Substitutions in an antibody against a ribonuclease P protein

The antibody covers a surface of the ribonuclease P protein component from the Patescibacteria group that spans a helix, neighbouring strands and nearby loops. Lysines and arginines dot this surface, alongside a glutamate and a patch of hydrophobic side chains.

Target sequence: MLPRVNRLNKQKDFEAVFSRGKLKQDSFLLVRGLPNTYEFSRFGFIVSTRVSKKAVARNRLRRQMSEIIRINLKRIKKGFDIVLAARAKLVGVSYKEMEDVLLGLLKNMNIYV

Starting antibody Fv: VH: QVQLVQSGAEVKKPGASVKVSCKASGYTFTDYYMHWVRQAPGQGLEWIGKIDPEDGETHFNQKFEDRATLTVDRSTSTVYMELSSLRSEDTAVYYCAKLQYGALDYWGQGTTVTVSS VL: DIQMTQSPSSLSASVGDRVTITCRTSGNVDGNLAWYQQKPGKAPKLLIYNADWLEDAVPSRFSGSGSGTDYTLTISSLQPEDFATYYCQHSDIDSVTFGGGTKVEIK

Predicted complex (target, then binder):
């Protein structure tokens, strides 16, 4: 489970990232990143009903993305608010493929080493 | 279910002020920005400003900065928009709308304000 | 502030037609663009946000596309209930800008 300090919980914080964050995306994921003023990065995960109408499936995707971040947290730069949003094509990909896509987008954003 | 219910139609004379209310329900009121948008007859949508219901902080379209006021009553989950020094060109339908993910996902029913002699 | 140019300003179409509306922005909005439908006497209704994300309960004949400064709303097979005015919108955290609108009329 991602540590509490690394969770982007407030909706208005999502809006700041959505409005001003730099965008990197492909056919599987959208990632927006925005510098913050903290000594840690915070992560928010979005899976809409258009990705899956099943709440269990949406929660599974959120947990998988959150786990990928948790495992790789030491390799992600501090001081960013980051929103990760699933696209429909992410449904049915393997955990390893999801990890490769997610970390690749963070690397292209220059926040993963 | 999210609802934004606005106060009724207003008729005002030039130079007067109008205060329109917007009562929110069905979501956590203080979590989301509330925006105000107007539409003059036969015209497009014009953004007036926004308020953060949590702390009352506001931002306005420069056009309205000197005449518009946004306030909040957290105990009733209600936002108020006041426009002063009214002119005939302020005749419009005024909407409140809730922001999520950069878009206005829920809108009030609109309040018609008519400014005439 | 980002300026939004919609085209066309109006169009006439028949039921079943494919309709395309464009929104050009004065600067890169990175997909932070929404589309609204408005019928006379009604509040606008959100159709699409984040350029190509369909709002819940919106029919799948509506789709959005585009990147950078060029965005498109498409109605794949126009229905009688789709005759309305359509607006694009971009928001910064501190401002909101709408396009001028596109009126879709029955031919």
């Amino acid at each position: 489970m991602l540590p509490r300090v690394n969770r982007l919980n407030k909706q208005k914080d999502f809006e700041a990232v959505f409005s001003r964050g730099k965008l990197k995306q492909d056919s599987f994921l959208l990632v927006r990143g925005l510098p913050n003023t903290y000594e840690f990065s915070r992560f928010g995960f979005i899976v809409s009903t258009r990705v899956s109408k099943k709440a269990v499936a949406r929660n599974r995707l959120r947990r998988q993305m959150s786990e990928i971040i948790r495992i790789n947290l030491k390799r992600i730069k501090k001081g960013f608010d980051i929103v990760l949003a699933a696209r429909a094509k992410l449904v049915g990909v393997s955990y390893k493929e999801m990890e490769d896509v997610l970390l690749g987008l963070l690397k292209n954003m220059n926040i993963y080493v | 279910q999210v609802q934004l219910v606005q106060s009724g139609a207003e008729v005002k004379k030039p130079g007067a002020s109008v205060k329109v209310s917007c009562k929110a329900s069905g979501y956590t009121f203080t979590d989301y920005y509330m925006h105000w948008v107007r539409q003059a007859p036969g015209q497009g949508l014009e953004w007036i400003g926004k308020i953060d219901p949590e702390d009352g902080e506001t931002h306005f379209n420069q056009k309205f900065e000197d005449r518009a006021t946004l306030t909040v009553d957290r105990s009733t989950s209600t936002v108020y928009m006041e426009l002063s020094s009214l002119r005939s060109e302020d005749t419009a339908v005024y909407y409140c709308a809730k922001l999520q993910y950069g878009a206005l996902d829920y809108w009030g029913q609109g309040t018609t304000v008519t400014v005439s002699s | 502030d980002i300026q939004m140019t919609q085209s066309p300003s109006s169009l006439s179409a028949s039921v079943g037609d494919r309709v395309t509306i464009t929104c050009r922005t004065s600067g890169n909005v990175d997909g932070n663009l929404a589309w609204y439908q408005q019928k006379p006497g009604k509040a606008p209704k959100l159709l699409i946000y984040n350029a190509d994300w369909l709002e819940d309960a919106v029919p799948s004949r509506f789709s959005g596309s585009g990147s950078g400064t060029d965005y498109t709303l498409t109605i794949s097979s126009l229905q009688p209930e789709d005759f309305a005015t359509y607006y694009c919108q971009h928001s910064d955290i501190d401002s909101v800008t709408f396009g001028g609108g596109t009126k879709v009329e029955i031919k």

All structures here are computed, and every effect on binding is a judgement drawn from a model's assessment of the interface, with nothing measured. HC and LC mark the heavy and light chains, each numbered sequentially, and residues without either label belong to the target. Each variant is made from the current lead and compared with it, beginning with the starting antibody.

The first variant is LC D52->Y, in CDR-L2, where the aspartate forms a salt bridge with R87. It comes out level in the prediction and is not kept. The tyrosine gives up the bridge and rests against Q25, so the new contact may roughly repay the lost one.

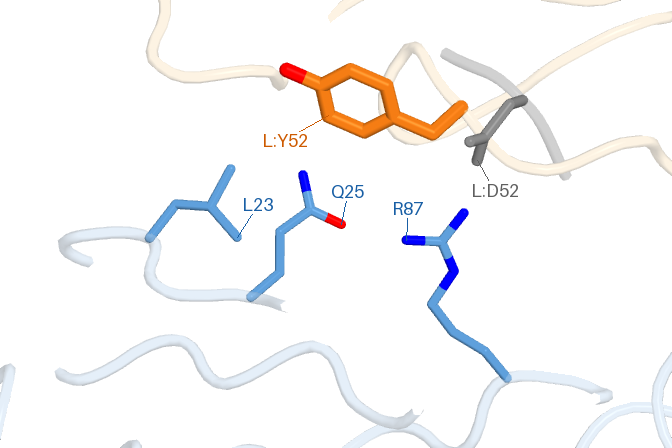
LC D52->Y near L23, Q25 and R87, with the old side chain gray, the new one orange and target residues blue. Only one of the repeated predictions is pictured each time, with dashes for its possible hydrogen bonds; the discussion ignores those that don't recur across predictions.

LC D30->Q changes a CDR-L1 residue that lies against L23 and hydrogen bonds through its backbone to R32. This variant comes out ahead in the prediction and becomes the current lead. Glutamine keeps the R32 bond and adds one to the backbone of L23, while HC Y33 gains contact with E15. The extra methylene probably lets the polar tip reach the target's strand.

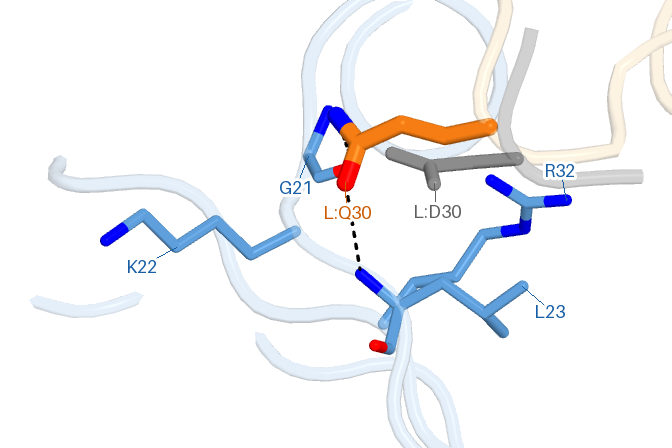
LC D30->Q with G21, K22, L23 and R32.

The next variant pairs LC Q30->W with LC I93->T. The glutamine bonds to L23 and R32, and the CDR-L3 isoleucine touches A16 and R20. Together they fall far behind in the prediction and are dropped. Tryptophan leans on K22 and keeps the R32 bond but loses the one to L23. Threonine trades the isoleucine's packing for a bond from its backbone to S19, and the salt bridge between LC D92 and R20 disappears. Either substitution, or both, could be responsible.

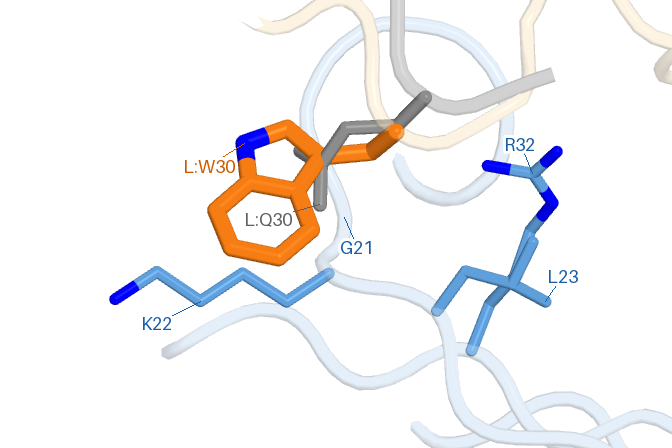
LC Q30->W with G21, K22, L23 and R32.

In CDR-H3, HC L99->I alters a leucine that sits against E15. The prediction puts it behind the current lead, so leucine stays. Isoleucine still touches E15, but HC Y33 no longer does. Branching closer to the backbone may disturb how the neighbouring residues fit around the glutamate.

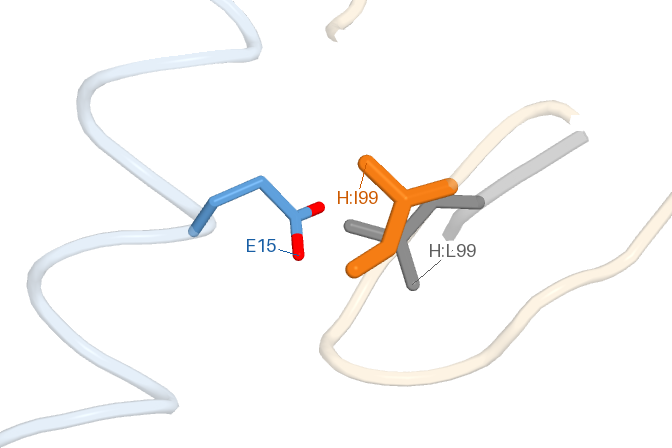
HC L99->I beside E15.

HC Y101->F removes the hydroxyl from a CDR-H3 tyrosine that nestles against F14, F18 and I46 and bonds through its backbone to E15. It comes out behind in the prediction and is set aside. Phenylalanine preserves all those contacts, although HC Y33 loses touch with E15. The hydroxyl may help position the ring, but the contacts offer no clear explanation.

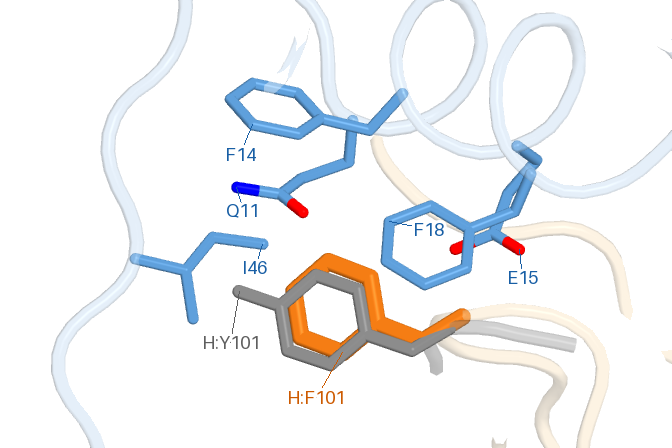
HC Y101->F among Q11, F14, E15, F18 and I46.

HC L99->R returns to the leucine lying against E15. Arginine comes out ahead in the prediction, making this the current lead. It retains the packing and adds a salt bridge with E15 and a hydrogen bond to S19, while LC I93 loses contact with A16. Leucine and isoleucine can offer a carboxylate only a nonpolar surface, whereas arginine also answers its charge, which likely explains the gain.

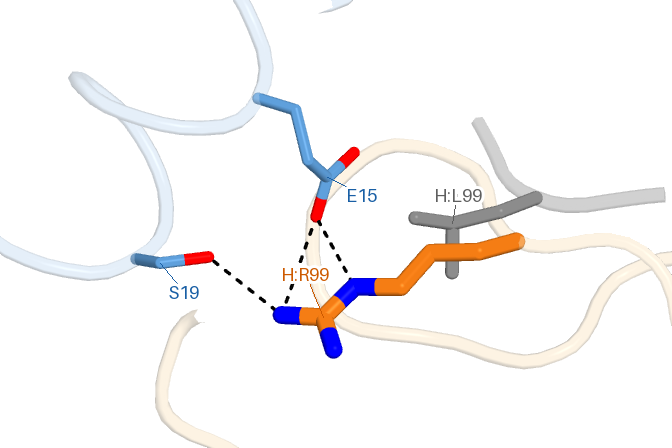
HC L99->R with E15 and S19.

HC Y101->I is then combined with LC L54->W. The tyrosine occupies the F14, F18 and I46 patch, and the CDR-L2 leucine rests against R50. This variant lands far behind in the prediction and is discarded. The model cannot place the antibody reliably, so there are no new contacts to interpret. Losing the aromatic ring and crowding R50 are both plausible causes.

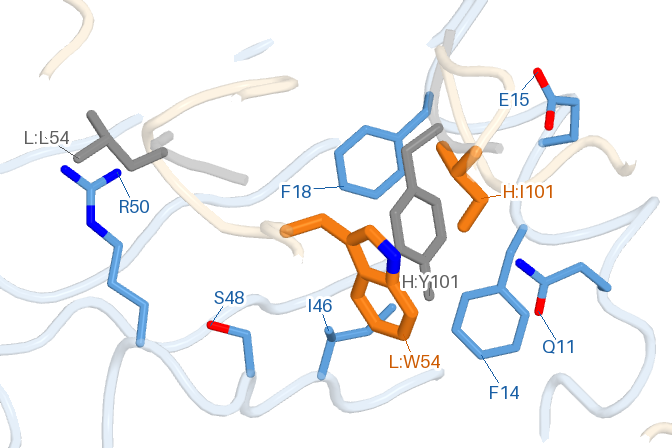
HC Y101->I and LC L54->W with Q11, F14, E15, F18, I46, S48 and R50.

Another pair joins HC Y101->N, at the same hydrophobic patch, with LC N32->Y, where the CDR-L1 asparagine only grazes F18, S19 and R32. The prediction leaves it far behind, and neither substitution is kept. Again the modelled arrangement is uncertain. A small amide would cover the patch poorly, and a tyrosine at LC 32 might lack room, but their effects cannot be separated.

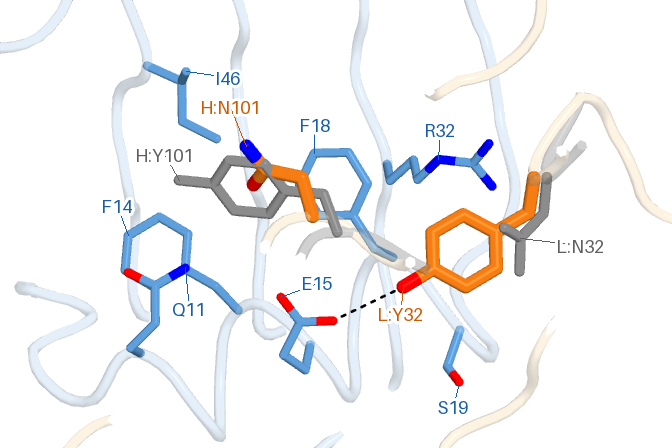
HC Y101->N and LC N32->Y with Q11, F14, E15, F18, S19, R32 and I46.

LC E55->D shortens a CDR-L2 residue whose backbone hydrogen bonds to R50. The variant comes out even in the prediction, and the current lead stands. The bond persists, and LC N32 picks up one to the backbone of S19. Since LC 55 meets the target through its main chain, side-chain length probably matters little.

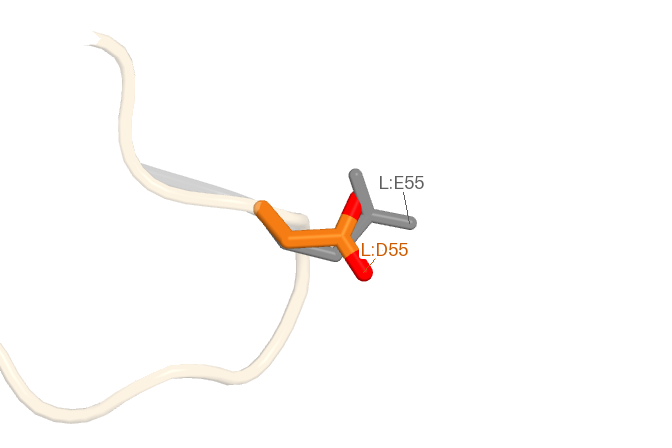
LC E55->D, with no target residue near enough to be drawn.

Also in CDR-L2, LC N50->D puts a charge on a residue that contacts F18 and hydrogen bonds to R32. It comes out far behind in the prediction and is rejected, with no dependable model of the complex. An aspartate beside an arginine looks attractive, but a charge pressed against a phenylalanine may be costly to strip of water. Aspartate also lacks the amide's ability to donate hydrogen bonds.

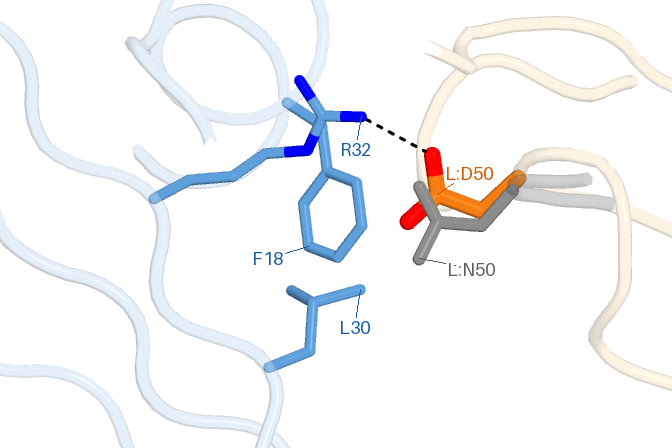
LC N50->D with F18, L30 and R32.

HC Y33->W enlarges a CDR-H1 ring that touches K12 and E15. In the prediction it trails the current lead by a wide margin, so tyrosine remains. Tryptophan contacts K12 alone, LC I93 shifts from E15 to A16, and LC D94 loses its salt bridge with R20. The bulkier ring may unsettle the fit along the helix, with effects reaching the other chain.

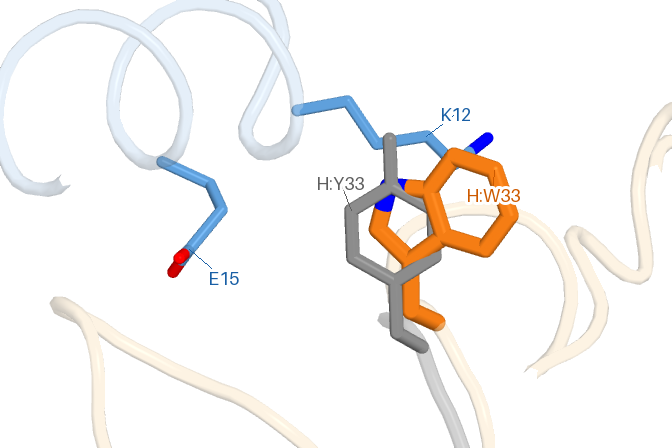
HC Y33->W with K12 and E15.

LC Q30->E changes a glutamine that, in the current lead, bonds only through its backbone to R32. The two come out about equal in the prediction, and glutamine is retained. Glutamate keeps that bond and also reaches the backbone of L23. This suggests that glutamine's earlier advantage over aspartate owes more to length than to removing a charge.

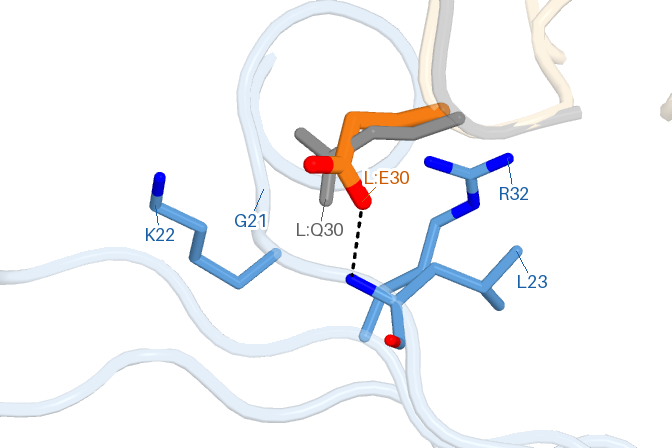
LC Q30->E with G21, K22, L23 and R32.

In CDR-H2, HC D52->W replaces an aspartate that lies against K12 and forms a salt bridge with it. The variant comes out far behind in the prediction and goes no further. Tryptophan still touches K12, but the bridge is gone, as are the lysine's bridge with HC E54 and its bond to the backbone of HC T30. A new bridge from HC E57 apparently cannot compensate. The large ring seems to break up a polar cradle around the lysine.

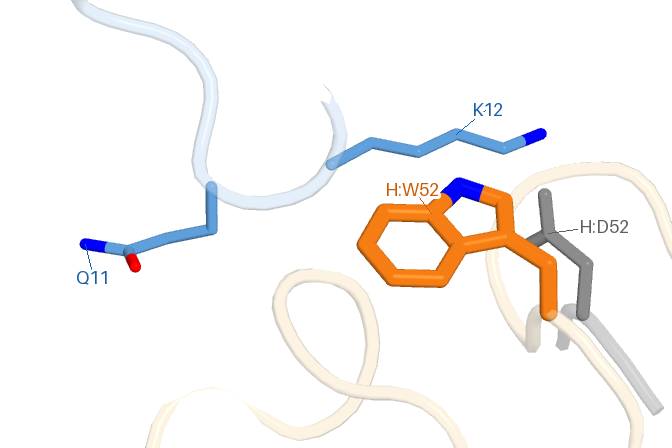
HC D52->W with Q11 and K12.

LC W53->F shrinks a CDR-L2 ring lying across L30, A85 and R87. Phenylalanine moves ahead in the prediction, and this variant becomes the current lead. It touches the same residues, so the contacts do not account for the gain. The smaller ring may simply sit more comfortably on these strands.

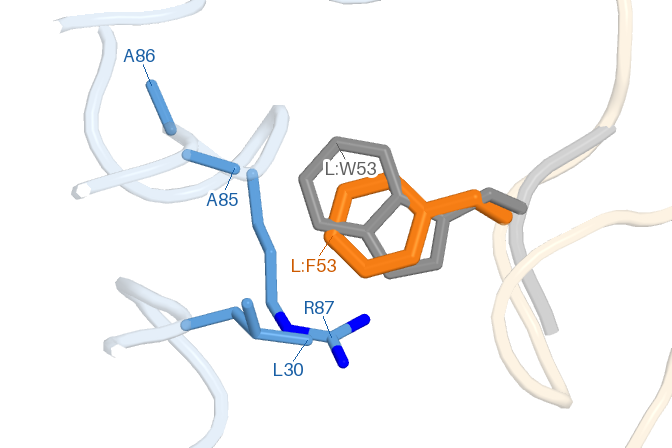
LC W53->F with L30, A85, A86 and R87.

HC D31->E lengthens a CDR-H1 residue in contact with Q11. The prediction shows essentially no difference, and aspartate stays. Glutamate makes the same contact, and its extra reach apparently finds no new partner.

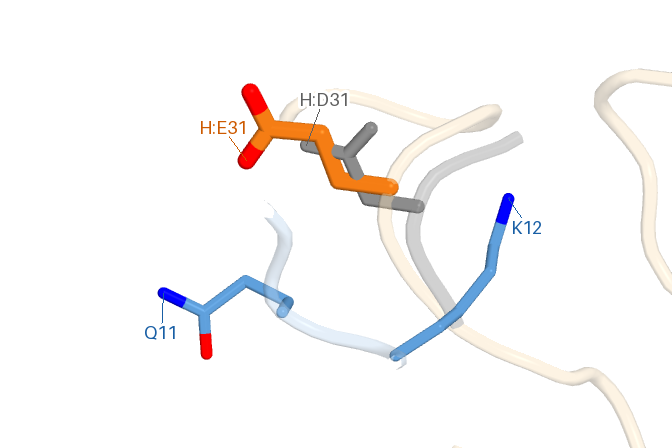
HC D31->E with Q11 and K12.

LC E55->Q arrives together with LC S91->G. The glutamate bonds through its backbone to R50, and the CDR-L3 serine just brushes S19. The pair comes out ahead in the prediction, and both pass into the current lead. Glutamine keeps the R50 bond, while glycine makes no consistent contact. LC D92 now lies against R20 and LC I93 against S19, although HC Y101 loses contact with F14. Glycine may let CDR-L3 settle against the helix, but neither substitution is tested alone, so the credit cannot be assigned.

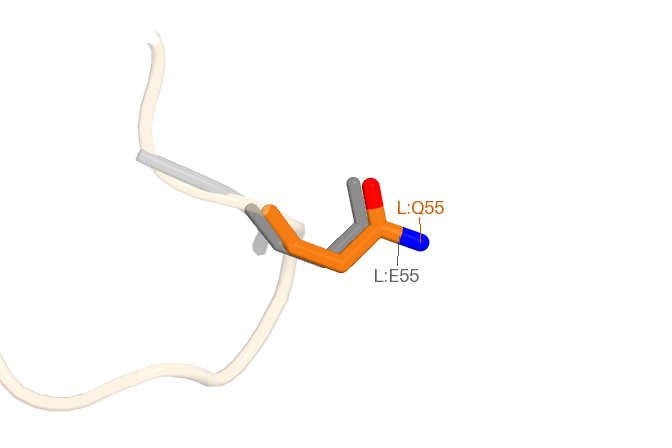
LC E55->Q, with no target residue within drawing range.

HC Y33->D puts a small acid in place of the ring touching K12 and E15. It falls behind in the prediction and is not adopted. Aspartate hardly reaches K12 and leaves E15. Packing is also lost between HC D52 and K12, LC D92 and R20, and LC I93 and E15, though LC I93 gains contact with R20. Taken with the tryptophan result, this suggests a space suited to tyrosine's size, where an acid may also be repelled by E15.

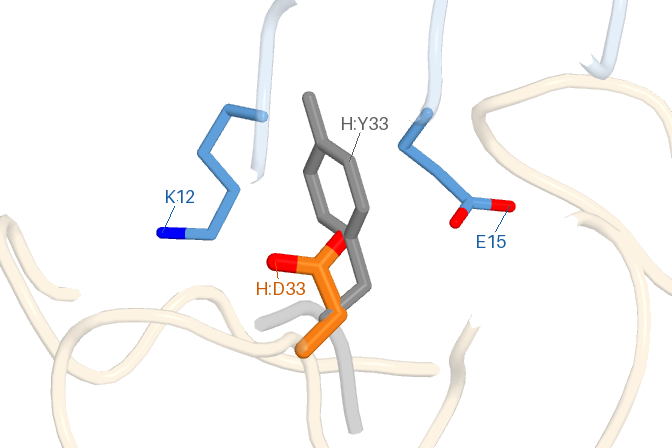
HC Y33->D with K12 and E15.

LC Q30->E is tried on this lead as well, where glutamine bonds to the backbone of L23 and through its own backbone to R32. It comes out level in the prediction, so glutamine stays. Glutamate reproduces both bonds, again suggesting that reach matters more here than charge.

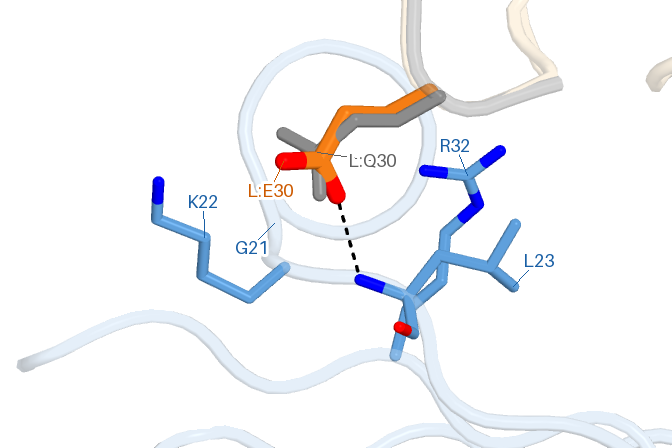
LC Q30->E with G21, K22, L23 and R32.

The best design overall carries HC L99->R with LC D30->Q, LC W53->F, LC E55->Q and LC S91->G. It comes out far ahead of the starting antibody in the prediction, and its interface is modelled with confidence.

Final antibody Fv: VH: QVQLVQSGAEVKKPGASVKVSCKASGYTFTDYYMHWVRQAPGQGLEWIGKIDPEDGETHFNQKFEDRATLTVDRSTSTVYMELSSLRSEDTAVYYCAKRQYGALDYWGQGTTVTVSS VL: DIQMTQSPSSLSASVGDRVTITCRTSGNVQGNLAWYQQKPGKAPKLLIYNADFLQDAVPSRFSGSGSGTDYTLTISSLQPEDFATYYCQHGDIDSVTFGGGTKVEIK

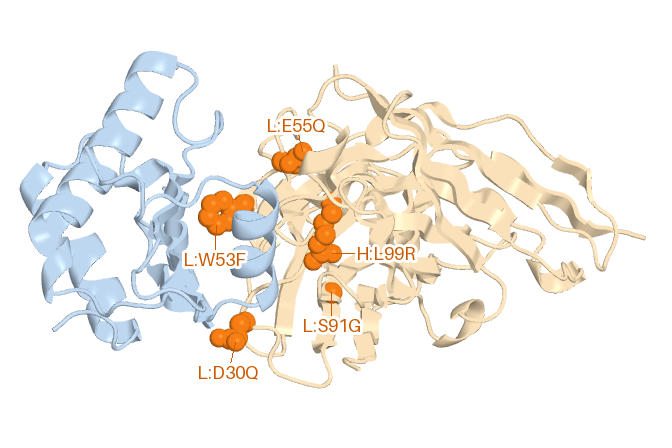
The final complex, with the target pale blue, the antibody pale orange and side chains that differ from the start shown as orange spheres.

Along the target's helix, the predictions favor matching each charge with a well-placed partner. K12 is held by HC D52 and HC E54, E15 by an arginine at HC 99 that also reaches S19, and R20 by LC D92 and LC D94. They favor tyrosine at HC 33, against K12 and E15, and at HC 101, against F18 and I46, where even phenylalanine falls behind.

On the strands, they favor glutamine or glutamate at LC 30 to reach the backbone of L23, neutral asparagine at LC 50 beside F18 and R32, and phenylalanine over tryptophan at LC 53. Glutamine at LC 55 and glycine at LC 91 are supported only as a pair, while HC 31 and LC 52 tolerate the substitutions tried. The predictions argue against tryptophan around K12, against replacing HC Y101, and against acids at LC 50 or HC 33, even with a positive target residue nearby.